# Designing a minibinder for a Terrabacter nucleoside deaminase

The target is a nucleoside deaminase from Terrabacter.

Target sequence: MTVKPSAGSDSDRDMLAVALDEARAGLAEGGIPIGGALFAADGTLLGRGRNRRVQEDDPSIHGETDAFRKAGRQRSYRGTTMVTTLSPCWYCSGLIRQFGISRLVIGESRTFTGGHDWLADDAGVEVVLLDDPDCVRMMTDFIAARPDLWNEDIGVD

Starting binder sequence: GEEDYEGLSPEERKKAKQRRKIVGLIAEVVVMELAELPGWEKKSEEEKLKLLEKKAEGHDDIYKLGGYSEEEAKEMRETFLEEARKELAKQ

All structures here are computer models, and the binding outcomes drawn from them are predictions, not measurements.

## 1. Q18R

Gln18, in the binder's first helix, only grazes the target's Pro147 and Asn151. Does Q18R leave predicted binding intact?

Yes, and it improves it. Arg18 rests against Pro147 and forms a salt bridge with the target's Asp148, so its extra reach and positive charge probably help. This design becomes the baseline.

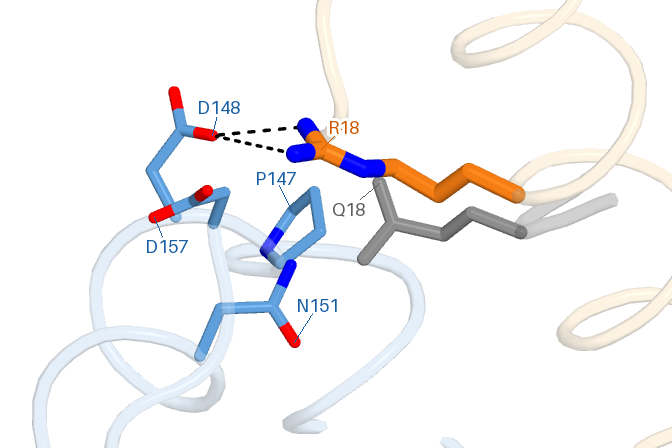
Q18R near the target's Pro147, Asp148 and Asn151, with the old side chain in gray, the new one in orange and target residues in blue. Only one of the repeated predictions is pictured each time, with dashes for its possible hydrogen bonds; the text counts only contacts that most of the models share.

## 2. I22L

The binder's Ile22, one turn along, sits against the target's Ala144. Could I22L give a tighter predicted hold?

No, the hold stays similar. Leu22 also reaches the target's Thr140 and Ile143, but the Arg18 salt bridge is lost, and gains and losses may cancel. The baseline keeps Ile22.

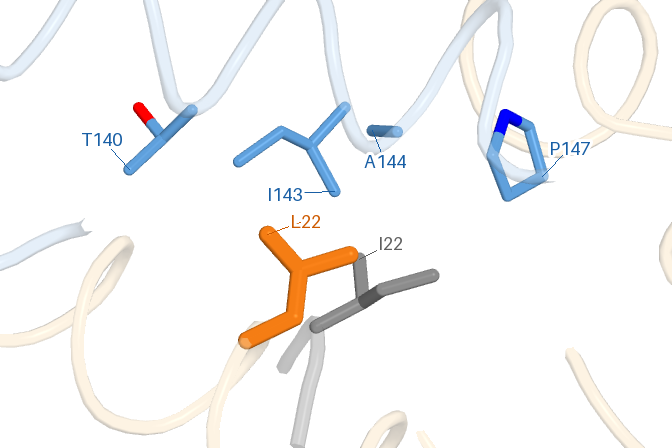
I22L beside the target's Thr140, Ile143 and Ala144.

## 3. K14Y, V30E and M32Y

In the first helix, Lys14 touches the target's Asp157, Val30 brushes Arg137, and Met32 lies against Arg110, Asp131, Pro133 and Val136. Would you expect K14Y, V30E and M32Y together to loosen the hold?

Yes, the predicted hold loosens sharply, and no reliable binding arrangement emerges. A rigid ring may fit poorly where flexible Met32 lay, but no single mutation can be blamed. All three are dropped.

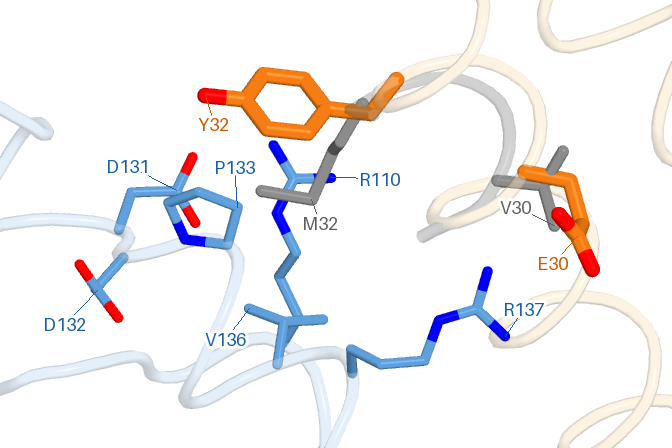
M32Y and V30E near the target's Arg110, Pro133, Val136 and Arg137.

## 4. M32E

The binder's Met32 spans the target's Arg110, Asp131, Pro133 and Val136. Tighter or looser modeled binding after M32E?

Looser. Glu32 forms a salt bridge with Arg110 but gives up the other contacts. A negative charge probably sits badly near Asp131 and the nonpolar Pro133 and Val136, so Met32 stays.

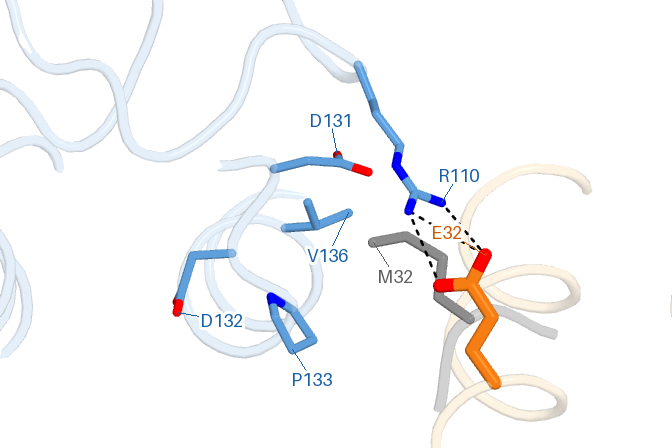
M32E among the target's Arg110, Asp131, Pro133 and Val136.

## 5. H59M

His59, in the binder's second helix, has no lasting contact with the target. Is predicted binding worse or better with H59M?

Much worse. Met59 just reaches the target's Arg137 and Asp141, while contacts shift along the binder's first helix. These changes do not clearly explain so large a drop. The baseline stands.

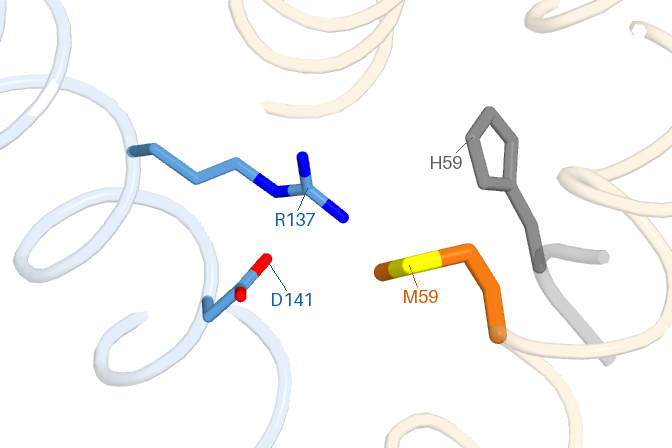
H59M near the target's Arg137 and Asp141.

## 6. I22G

The binder's Ile22 presses on the target's Ala144. Does I22G leave binding intact in the model?

No, it impairs binding severely, leaving no dependable model of the complex. Glycine removes the nonpolar side chain and tends to destabilize helices, and either effect could be responsible. Ile22 is retained.

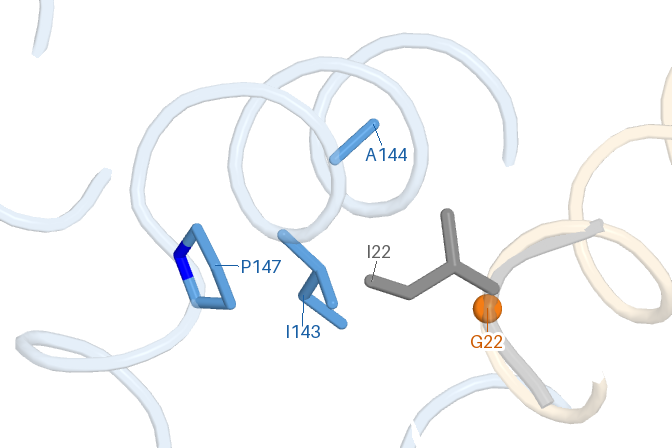
I22G laid onto the baseline's pose, near the target's Ile143, Ala144 and Pro147.

## 7. V29L

Val29, in the first helix, nestles against the target's Val136, Arg137 and Thr140. Could V29L tighten the computed hold?

No, the hold is far looser. Leu29 trades Thr140 for Pro133, and the binder's Ile22 slips off Ala144. The larger side chain seems to disturb how the helix is seated, so Val29 remains.

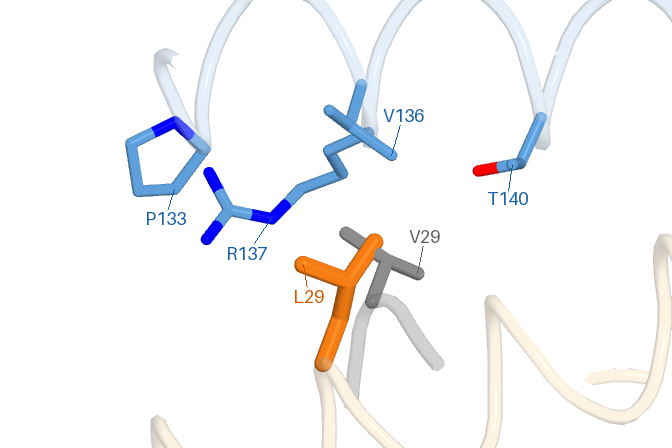
V29L against the target's Pro133, Val136, Arg137 and Thr140.

## 8. E33A

Glu33, another turn along the binder's helix, forms a salt bridge with the target's Arg137. Would you expect E33A to loosen the hold?

Yes, the predicted loss is large, and the binder finds no convincing position. Alanine can neither reach the arginine nor balance its charge, which suggests that this pair anchors the interface. The mutation is discarded.

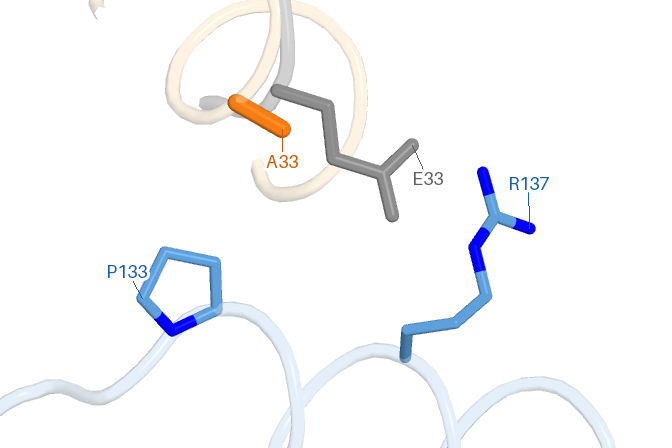
E33A laid onto the baseline's pose, near the target's Pro133 and Arg137.

## 9. V30T, G58E and H59M

The binder's Val30 skims the target's Arg137, while Gly58 and His59 in the second helix make no stable contact. Tighter or looser predicted binding after V30T, G58E and H59M?

Tighter. Thr30, similar in size to valine but bearing a hydroxyl, hydrogen-bonds to Arg137. Glu58 makes no steady contact, and Met59 lightly touches Arg137 and Asp141. The hydrogen bond is a plausible contributor, but its share is not isolated. H59M fared badly alone, so its surroundings appear to matter. All three mutations enter the baseline.

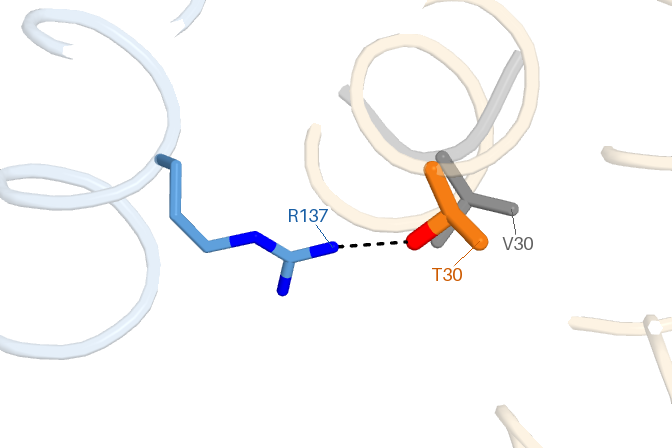
V30T beside the target's Arg137.

## 10. E28S

Glu28, in the first helix, makes a salt bridge with Arg110 on a target loop. Is modeled binding worse or better with E28S?

Worse. Ser28 hydrogen-bonds to Arg110, but the binder's Leu25 loses touch with that arginine. Serine may be too small to make up for the long, charged glutamate, which is kept.

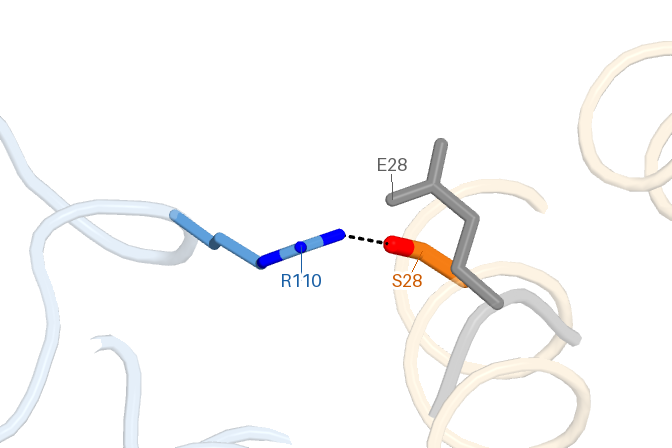
E28S next to the target's Arg110.

## 11. K48R

Lys48, in the second helix, has no regular contact with the target. Does K48R leave predicted binding intact?

Yes, essentially untouched. Arg48 keeps the same charge and also stays clear of the target, which likely explains the result. The baseline keeps Lys48.

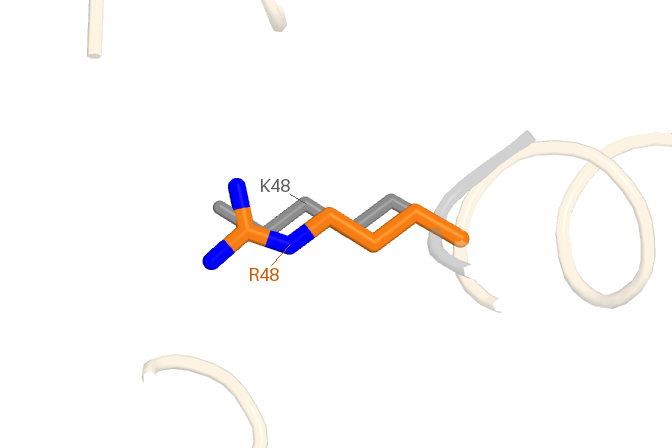
K48R, with no target residue close enough to show.

## 12. E28L

The binder's Glu28 pairs with the target's Arg110. Could E28L give a tighter modeled hold?

No, the hold stays similar. Leu28 lies against Arg110, and the binder's Arg18 regains a salt bridge to the target's Asp148 that the baseline had lost. That bridge also returned with serine, so leucine's packing on the arginine more likely makes up for the missing charge. With no gain, Glu28 stays.

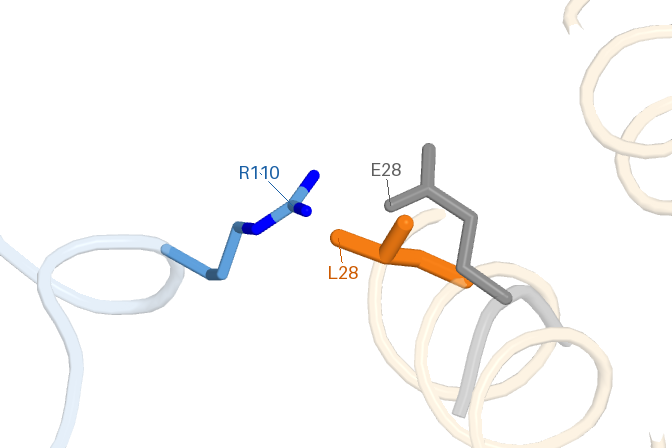
E28L next to the target's Arg110.

## 13. I62W

Ile62, in the second helix, covers the target's Asp141, Ala144 and Ala145. Would you expect I62W to loosen the hold?

Yes, it loosens in the prediction. Trp62 touches the same residues, but the binder's neighboring Tyr63 comes off Ala144. Despite new hydrogen bonds to the target's backbone elsewhere, the bulky ring probably spoils a close fit. Ile62 is retained.

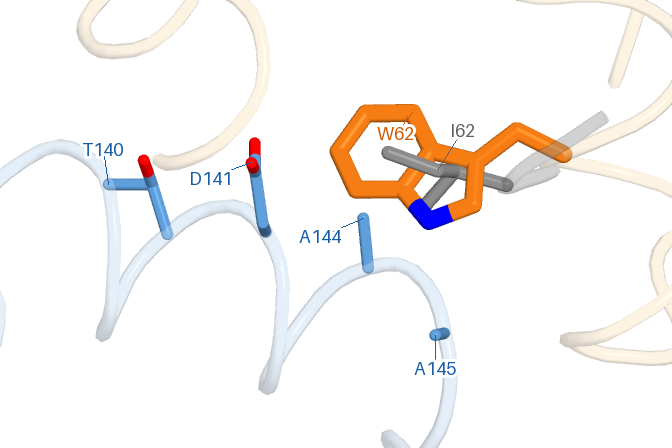
I62W over the target's Asp141, Ala144 and Ala145.

## 14. M32V

In the present baseline, the binder's Met32 rests only on the target's Pro133. Tighter or looser computed binding after M32V?

Neither, really. The shorter Val32 makes only glancing contact with Pro133. Together with M32E, this suggests that length matters less here than avoiding a negative charge. The mutation is not carried forward.

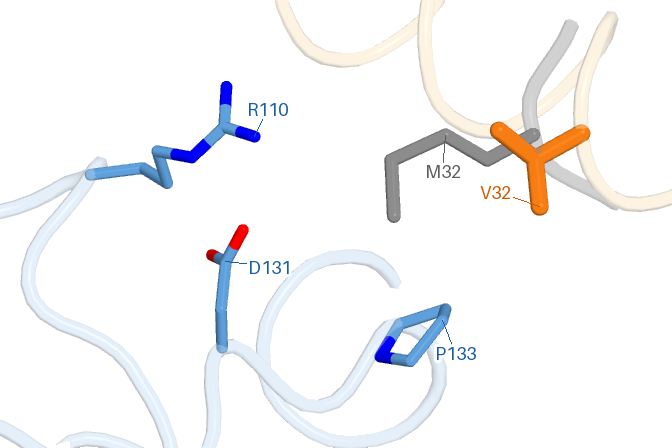
M32V near the target's Arg110, Asp131 and Pro133.

## 15. I22L

The binder's Ile22 now lies against the target's Thr140 and Ile143. Is predicted binding worse or better with I22L on this baseline?

Better. Leu22 keeps both contacts and adds Ala144. The same mutation was neutral in step 2, where other contacts were lost; here none are, which may let the broader packing pay off. Leu22 joins the baseline.

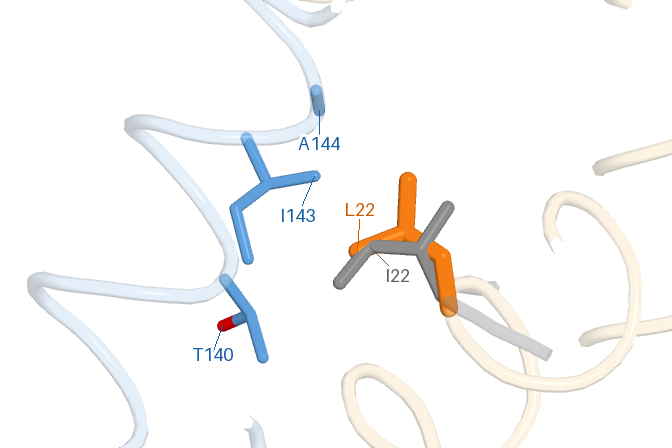
I22L against the target's Thr140, Ile143 and Ala144.

## 16. D61E

Asp61, in the second helix, makes no persistent contact with the target. Does D61E leave modeled binding intact?

Yes, essentially untouched. Glu61 is a little longer but has the same charge and no steady partner either, so the interface probably feels little difference. Asp61 stays.

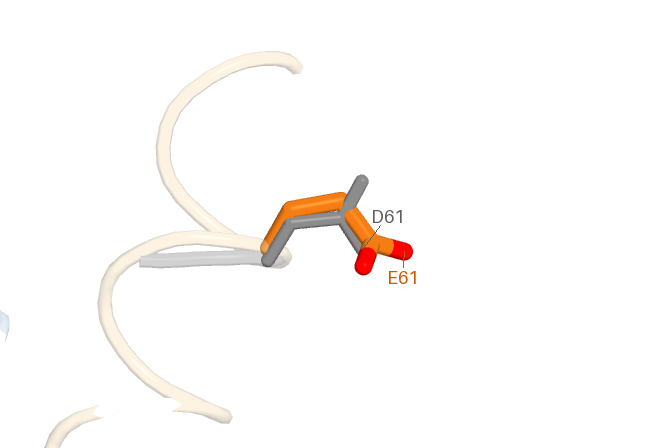
D61E, with no target residue near enough to draw.

## 17. M59F

The binder's Met59 lightly touches the target's Arg137, Asp141 and Ala144. Could M59F tighten the predicted hold?

No, the hold is looser. Phe59 leans on Arg137 alone. Its rigid ring might crowd an arginine that the binder's Thr30 and Glu33 also engage, though the contacts do not establish this. Met59 is kept.

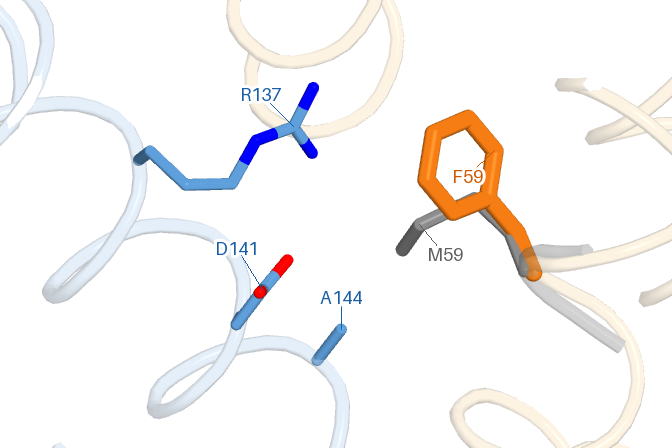
M59F near the target's Arg137, Asp141 and Ala144.

## What does this target want from a binder?

The best design comes from step 15 and carries Q18R, I22L, V30T, G58E and H59M. It is predicted to bind far better than the starting design, with a confidently modeled interface.

Final binder sequence: GEEDYEGLSPEERKKAKRRRKLVGLIAEVTVMELAELPGWEKKSEEEKLKLLEKKAEEMDDIYKLGGYSEEEAKEMRETFLEEARKELAKQ

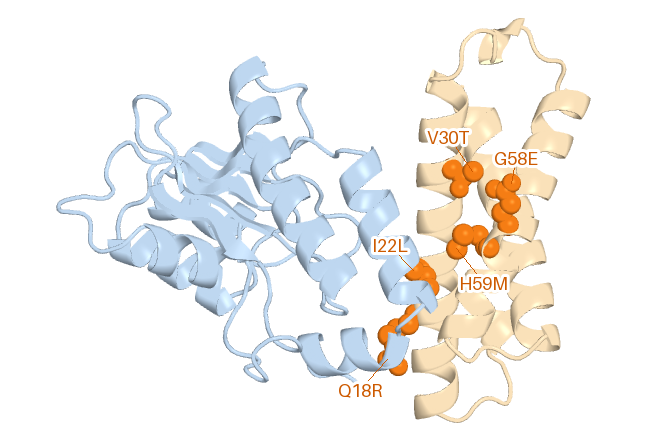
The final complex, with the target in pale blue, the binder in pale orange and side chains that differ from the start as orange spheres.

The predictions favor a nonpolar face of modestly sized side chains. On the binder's first helix, Leu22 covers the target's Thr140, Ile143 and Ala144, Leu25 meets Arg110 and Thr111, Ile26 meets Thr140, and Val29 fits against Pro133, Val136 and Arg137. Farther along the binder, Ile62, Tyr63 and Leu65 cover the target's Ala144 and Ala145, and Tyr68 rests on Pro147.

They also favor partners for the target's arginines. Arg137 takes a salt bridge from the binder's Glu33 and a hydrogen bond from Thr30, while Arg110 accepts glutamate or leucine at binder position 28. Arginine at binder position 18 helps when introduced, though its salt bridge is absent from the final model.

The predictions disfavor cutting back the binder's side chains to Gly22, Ser28 or Ala33, adding bulk with Leu29, Phe59 or Trp62, and placing glutamate at position 32. Conservative swaps away from the interface do little, and a mutation's effect can depend on the rest of the binder, as I22L shows.